Biochemist: The target is an inner-membrane translocator from Pseudomonadota: MNPYVPAEWRQGEHLQALYREFCVKTTGQHSPALQRLINWLRSDPMQGKLALLCTVPHKEWQLVRMNGRGLPMSRLEETYHDIDDAERAIFRHRVRARLGYALPAG

The starting antibody Fv, numbered sequentially along each chain, is: VH: QVQLQESGPGLVKPSQTLSLTCSFSGFSLSIAQMDVGWIRQPSGKGLEWLAHILWQGIINYNPSLKSRLTISKDTSKNQVSLKITSVTAADTAVYFCAHLRESKNAFDYWGQGTLVTVSS VL: DIQMTQSTSSLSASVGDRVTITCRASQSVYSVLNWYQQKPGKAVKLLIYYASKLHSGVPSRFSGSGSGTDYTLTISSLQQEDFATYFCQQSLDRQWTFGQGTKLEIK

Co-folded model of the target and the binder:
């Protein structure tokens, strides 16, 4: 548990609401509350950082982890055929890892 | 073929520290890239989640036991360890390690378990 | 702390029966709920994750449903290999909890 995160990010209903907003529009301009969460989630150190690998142009993306300079990336089992679904997955993984809250796949 | 195997002392006296290790084989990833948890089951009772360690190094403990638990990885030995301090008879259980599948938020592969008895 | 309750500790059924096992959470778990199967002498197996998604290699006679606080595991046509103890488990946030288990005995 990280005692320095905002109290609202420890409330499941608040995280669910932000995730629903993110699912409607994964890119572009977000509300200030959602943008603050997104910015914080992306501020992780580079080691173990989640990324997408385009495996079939325009059709398939695979979730990967970057392991650091000179090390091969790790491919995860998740494969997506819609870039927005892949972005939703990364958001869920980051919330789970940093805030300890599991969002439903969706 | 994926396998996890717990190793522990079998018998521990009250007030001592219980140390467990979990060894891995058959995964395509090294322990540094894996999420691992520990679960225990007292005889005739249900399952109790103890802790897990994510491959990024993030750790979560069962809050009722947090002051007594330490989970760690040893990547050179490809092992995950759990220590429980100041044990009592209530810590007598079968201890399981399990792989945590991040995409499923669930334990998808479990070891067979190792029995630890706390008795004077 | 989220408590998971499986009110039925044991039930008996015949091969071919439709069996339903229930699990209730003390507060909403937003479908972040897993089902596991435990047999004597064998490793615990994951059956269902996120309330309704079937783990790879699990027979299609197993299904999960529910939302909020109430969840069910259904076996549509019980087989002899299905006698086991079944546990639900929530993994919603930092503290994870299991139900007490339901032992399924085959007549």
């Amino acid at each position: 548990m990280n005692p320095y995160v905002p109290a609202e990010w420890r409330q499941g209903e608040h995280l669910q609401a932000l995730y629903r907003e993110f699912c409607v529009k994964t890119t572009g301009q977000h509300s200030p509350a959602l943008q603050r969460l997104i910015n914080w989630l992306r501020s992780d150190p580079m080691q173990g950082k989640l990324a997408l690998l385009c495996t079939v142009p325009h059709k398939e993306w695979q979730l990967v982890r970057m392991n650091g300079r000179g090390l091969p990336m790790s491919r995860l089992e998740e494969t997506y055929h819609d870039i927005d679904d892949a972005e939703r997955a990364i958001f869920r993984h980051r919330v789970r890892a940093r805030l300890g809250y599991a969002l439903p796949a969706g | 073929q994926v396998q996890l195997q717990e190793s522990g002392p079998g018998l521990v006296k009250p007030s001592q520290t219980l140390s467990l290790t979990c060894s891995f084989s058959g995964f395509s990833l090294s322990i540094a890239q894996m999420d691992v948890g520990w679960i225990r089951q007292p005889s005739g009772k249900g399952l109790e989640w103890l802790a897990h360690i994510l491959w990024q190094g993030i750790i979560n403990y069962n809050p009722s036991l947090k002051s007594r638990l330490t989970i760690s990885k040893d990547t050179s030995k490809n092992q995950v360890s759990l220590k429980i301090t100041s044990v009592t008879a209530a810590d007598t259980a079968v201890y399981f390690c399990a792989h945590l599948r991040e995409s499923k938020n669930a334990f998808d592969y479990w070891g067979q378990g190792t029995l630890v008895t706390v008795s004077s | 702390d989220i408590q998971m309750t499986q009110s039925t500790s044991s039930l008996s059924a015949s091969v071919g029966d439709r069996v339903t096992i229930t699990c209730r959470a003390s507060q909403s778990v937003y479908s972040v709920l897993n089902w596991y199967q435990q047999k004597p002498g064998k490793a615990v197996k994951l059956l269902i994750y996120y309330a309704s998604k079937l783990h790879s290699g699990v027979p299609s006679r197993f299904s999960g449903s529910g939302s909020g606080t109430d969840y069910t595991l259904t076996i549509s046509s019980l087989q002899q290999e299905d006698f086991a103890t079944y546990f639900c488990q929530q993994s919603l946030d930092r503290q994870w909890t299991f139900g007490q288990g339901t032992k399924l005995e085959i007549k």

Structural biologist: All structures and changes in binding here are predictions, not measurements.

Biochemist: VH Ser103 hydrogen-bonds to target Glu77 and rests against Glu78. Is VH Ser103→Tyr likely to reinforce the interaction?

Structural biologist: No, it likely undermines it, so the starting design remains the current lead. The tyrosine's placement is uncertain, but its ring may not fit where serine's small hydroxyl does.

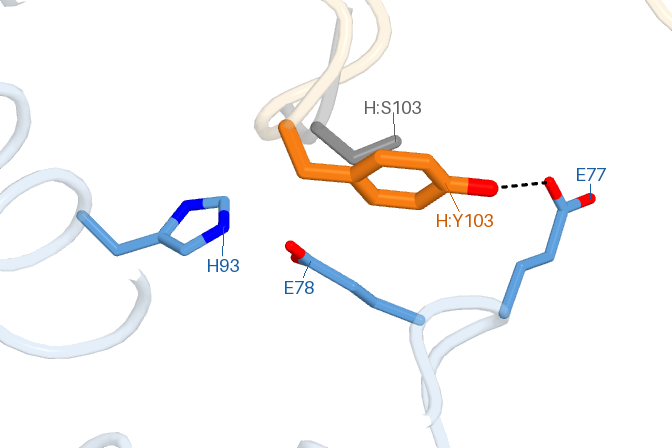
VH Ser103→Tyr, with the old side chain gray, the new one orange, and target Glu77, Glu78 and His93 blue. In every panel, a dashed line is a polar contact in that particular model; the text goes by what most predictions agree on, which may be fewer bonds.

Biochemist: VH Glu102 forms a salt bridge with target Arg65 and a hydrogen bond with His93, while VL Lys53 grazes target Ala105. Would VH Glu102→Leu with VL Lys53→Ile bind any differently?

Structural biologist: Yes, far more weakly, by prediction. There is no reliable pose, and the substitutions cannot be separated, though leucine can make neither of glutamate's polar bonds.

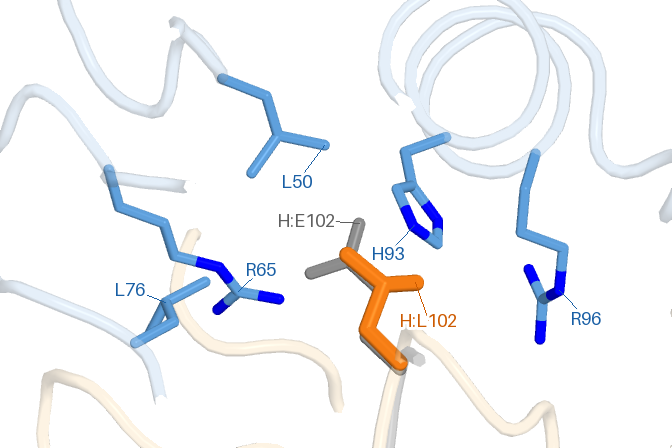
VH Glu102→Leu near target Arg65, His93 and Arg96.

Biochemist: I need something at least as good as the current lead. VL Tyr50 lies against target Pro104, and VL Ser91 brushes target Ala102. Does VL Tyr50→Asn with VL Ser91→Tyr clear that bar?

Structural biologist: No, it is predicted to fall short. The geometry is unclear, so either losing the ring against proline or crowding VL position 91 could be responsible.

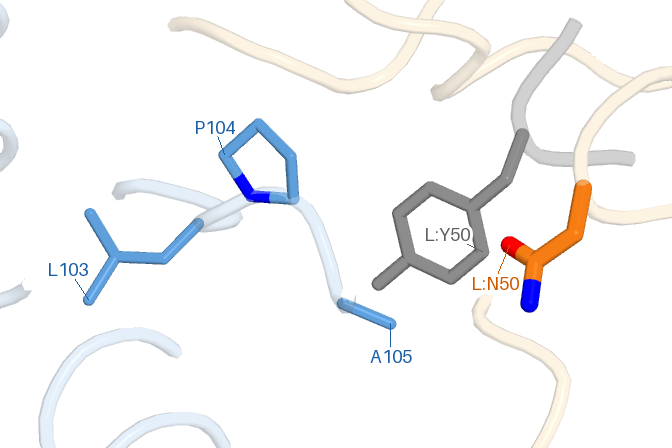
VL Tyr50→Asn near target Leu103, Pro104 and Ala105.

Biochemist: VH Leu29 just reaches target Ser74. VL Arg94 contacts target Met1 and hydrogen-bonds to the backbone of Arg98, Leu99 and Gly100. Describe the change in predicted affinity from VH Leu29→Lys with VL Arg94→Met.

Structural biologist: It falls sharply. The new contacts are uncertain. Methionine cannot replace arginine's side-chain hydrogen bonds, but the lysine may also contribute.

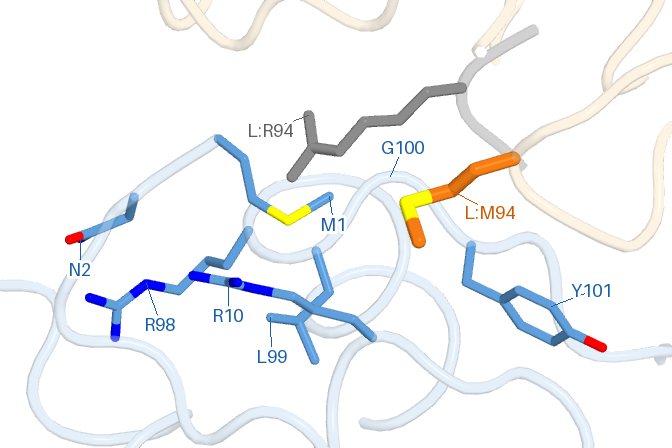
VL Arg94→Met near target Met1, Arg98, Leu99 and Gly100.

Biochemist: In CDR-H2, VH Ile58 sits against target Ala97. Is VH Ile58→Leu likely to strengthen the interaction?

Structural biologist: Yes, it likely does, and this mutant becomes the current lead. Leucine meets target Met1 instead, while VL Arg94 loses its hydrogen bonds to target Arg98 and Gly100. The different branching may fit better, but the contacts don't clearly explain the gain.

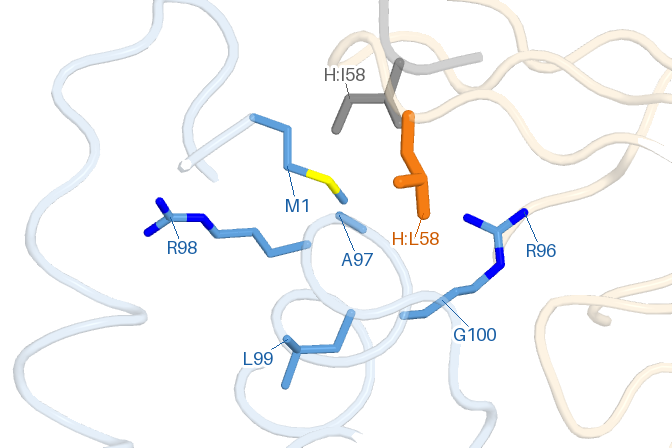
VH Ile58→Leu near target Met1 and Ala97.

Biochemist: VL Tyr30 leans on target Gln16. Would VL Tyr30→Arg bind differently from the current lead?

Structural biologist: Yes, it is expected to bind more weakly. Arginine touches target Gln16 and Pro104 but comes close to Arg20, so repulsion between positive charges probably outweighs the added contact.

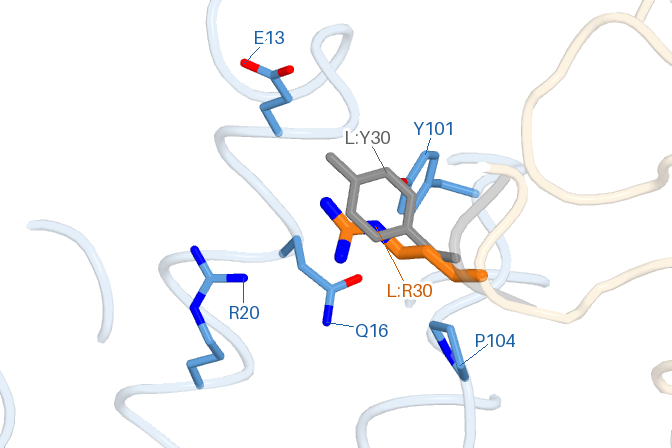
VL Tyr30→Arg near target Gln16, Arg20 and Pro104.

Biochemist: VH Glu102 engages target Arg65, His93 and Arg96, and VL Arg94 now rests on target Gly100. Does VH Glu102→Trp with VL Arg94→Val at least match the current lead?

Structural biologist: No, it is predicted to fall far short. Neither residue can be placed reliably. A bulky, neutral ring plausibly suits that basic patch poorly, though valine may share the blame.

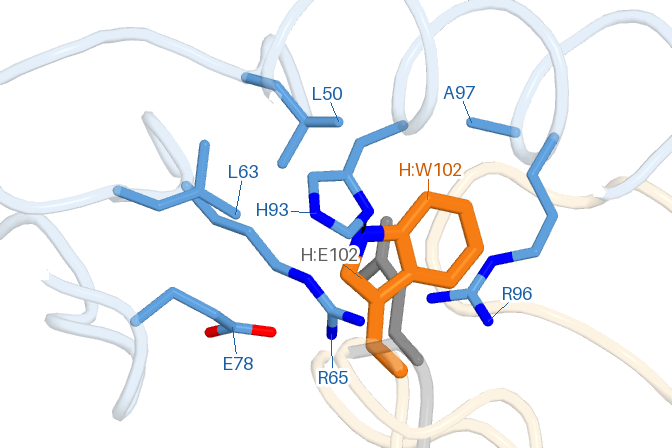
VH Glu102→Trp near target Arg65, His93 and Arg96.

Biochemist: VL Ser91 only skims target Ala102. How does predicted affinity change with VL Ser91→Met alone?

Structural biologist: It drops steeply, with no dependable pose to show why. Both larger residues tried here appear in poorer mutants, suggesting limited room, though size alone doesn't explain why this one fares so badly.

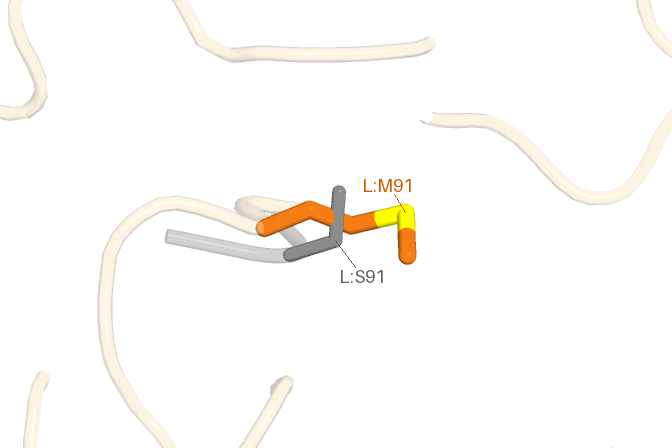
VL Ser91→Met, with no target residue close enough to draw.

Biochemist: VH Gln56 lies against target Met46 and Ala97. Is the interaction likely to be reinforced by VH Gln56→Ser?

Structural biologist: Yes, likely reinforced, and the substitution joins the current lead. Serine still touches target Ala97 and hydrogen-bonds to its backbone, while VH Trp55 also gains contact with that alanine. The shorter side chain may let the loop settle closer.

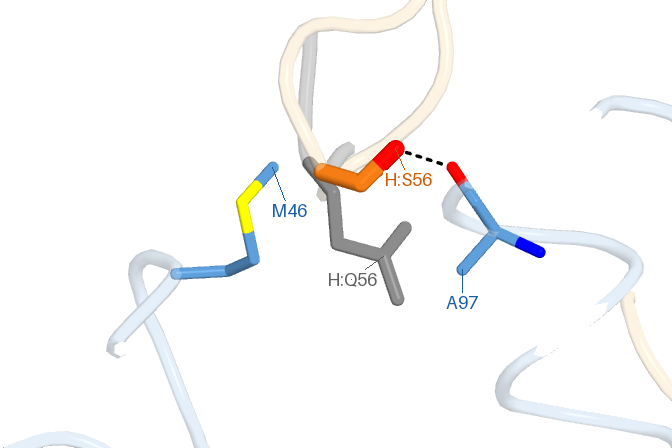
VH Gln56→Ser near target Met46 and Ala97.

Biochemist: VH Trp55 covers target Gly48, Leu50, Arg65 and Ala97, while VH Leu100 grazes target Arg96. Would VH Trp55→Glu with VH Leu100→Glu alter binding?

Structural biologist: Yes, modelled binding is far weaker. The glutamates form salt bridges with target Arg65 and Arg96 respectively, but the ring's packing disappears, as does VH Gln33's backbone hydrogen bond to target Arg65. The new charge pairs probably cannot repay those losses and the cost of stripping water from two acids.

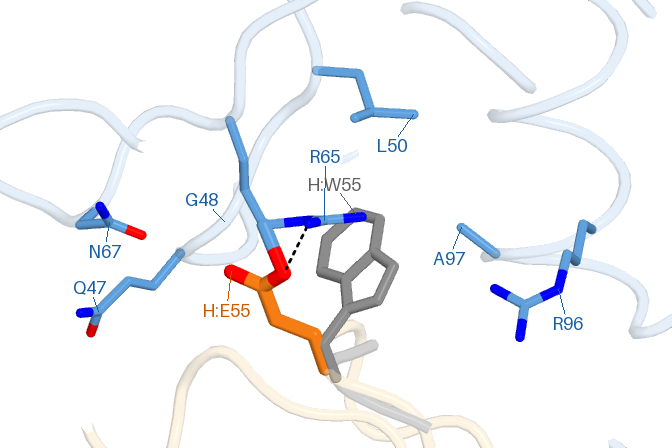
VH Trp55→Glu near target Gly48, Leu50, Arg65 and Ala97.

Biochemist: VH Leu29 brushes target Ser74, and VH Arg101 forms a salt bridge with target Glu77. Is VH Leu29→Asp with VH Arg101→Ser at least as good as the current lead?

Structural biologist: Yes, it is predicted to surpass it, and both substitutions carry forward. Aspartate hydrogen-bonds to target Ser74, while serine scarcely reaches target Glu77 and Arg96. VH Lys104 takes over the salt bridge, VH Ser103 hydrogen-bonds to target Glu78, and VH Glu102 meets target Leu76. These gains may outweigh lost packing against target Leu50 and Met1, but neither substitution can be credited alone.

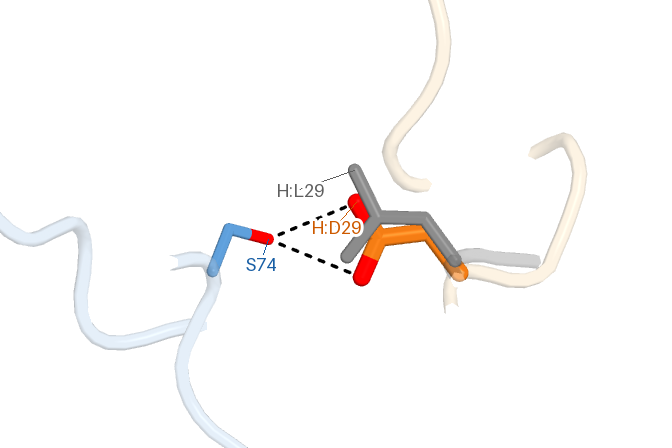
VH Leu29→Asp near target Ser74.

Biochemist: VL Leu92 rests on target Tyr101 and shares a backbone hydrogen bond with Ala102. What does VL Leu92→Met do to predicted affinity?

Structural biologist: It holds about steady, so the current lead stays. The backbone bond survives. VL positions 92 and 93 both lose contact with target Tyr101, perhaps offset by VH Leu58 settling against target Arg98, Leu99 and Gly100.

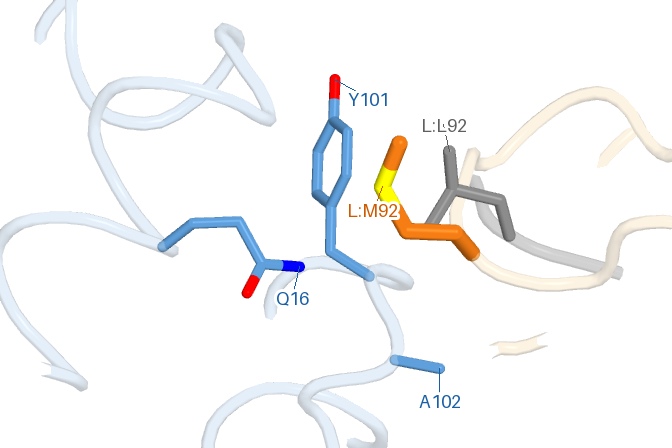
VL Leu92→Met near target Gln16, Tyr101 and Ala102.

Biochemist: VH Trp55 now contacts target Gly48, Arg65 and Ala97, and VL Leu92 still engages target Tyr101 and Ala102. Is VH Trp55→Ser with VL Leu92→Phe likely to reinforce binding?

Structural biologist: No, it likely undermines it. Serine hardly reaches target Arg65, and phenylalanine shifts to target Gly12. VH Leu58 gains packing, but hydrogen bonds to target Ser74 and Arg65 go, along with VL Val32's contact with target Ala102. Either substitution could be loosening the fit.

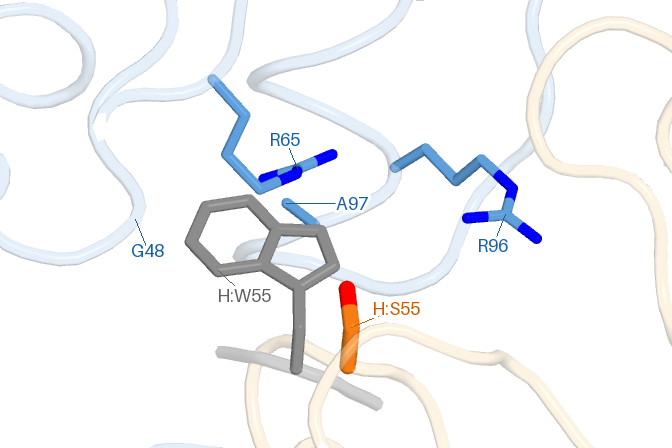
VH Trp55→Ser near target Gly48, Arg65 and Ala97.

Biochemist: VH Glu102 pairs with target Arg65, hydrogen-bonds to His93 and touches Leu76 and Arg96. Would VH Glu102→Asp bind any differently?

Structural biologist: Yes, more weakly, according to the prediction. Aspartate keeps both polar bonds and adds a salt bridge to target Arg96, but loses target Leu76, and VH Ser103 loses its bond to target Glu78. With charge preserved, glutamate's extra reach seems to matter.

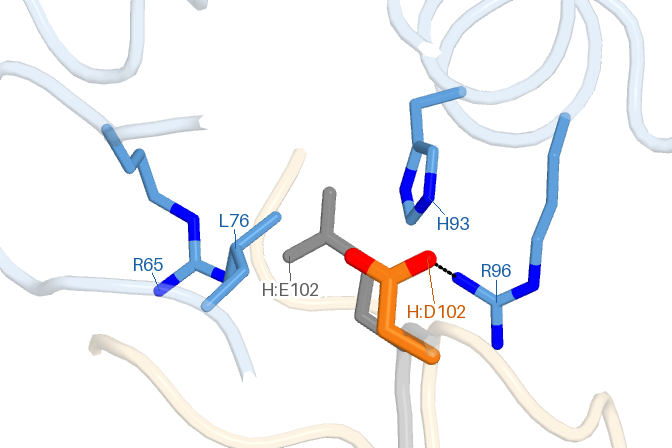
VH Glu102→Asp near target Arg65, Leu76, His93 and Arg96.

Biochemist: VL Asp93 sits against target Tyr101. Does VL Asp93→Leu meet the bar set by the current lead?

Structural biologist: No, it is expected to fall short. Leucine keeps that contact and others appear elsewhere, so the contacts don't explain the loss.

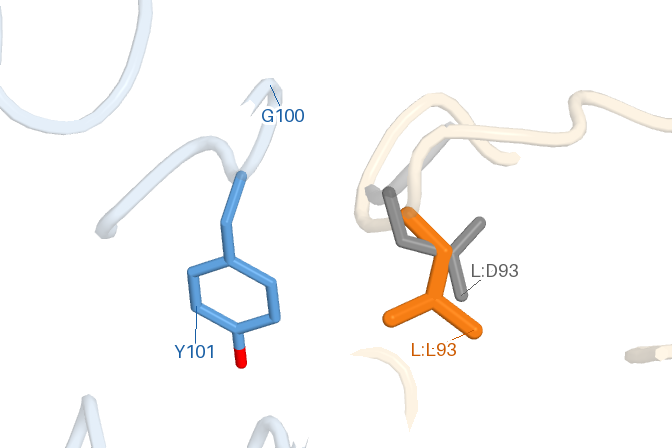
VL Asp93→Leu near target Gly100 and Tyr101.

Biochemist: Which design is best overall?

Structural biologist: The one carrying Leu29→Asp, Gln56→Ser, Ile58→Leu and Arg101→Ser, all in VH, which is predicted to bind far better than the start: VH: QVQLQESGPGLVKPSQTLSLTCSFSGFSDSIAQMDVGWIRQPSGKGLEWLAHILWSGLINYNPSLKSRLTISKDTSKNQVSLKITSVTAADTAVYFCAHLSESKNAFDYWGQGTLVTVSS VL: DIQMTQSTSSLSASVGDRVTITCRASQSVYSVLNWYQQKPGKAVKLLIYYASKLHSGVPSRFSGSGSGTDYTLTISSLQQEDFATYFCQQSLDRQWTFGQGTKLEIK

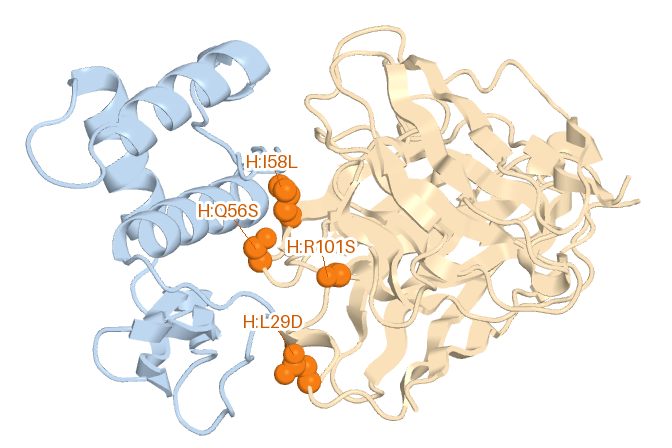
The final complex, with the target pale blue, the binder pale orange and the substituted side chains as orange spheres.

Biochemist: What does this target want from a binder?

Structural biologist: The predictions favor glutamate at VH 102, reaching into the patch formed by target Arg65, His93 and Arg96, with tryptophan's broad ring nearby at VH 55. They prefer a small hydrogen-bonding serine at VH 56 and leucine over isoleucine at VH 58. VH Asp29 and VH Ser101 are favored as a pair, with VH Ser103 and VH Lys104 meeting target Glu78 and Glu77.

In VL, they favor keeping Tyr30, a small Ser91, Asp93 and probably Arg94, while position 92 accepts leucine or methionine. They discourage bulk at VH 103 or VL 91, positive charge near target Arg20, shortening or neutralizing VH Glu102, and trading aromatic packing for extra salt bridges.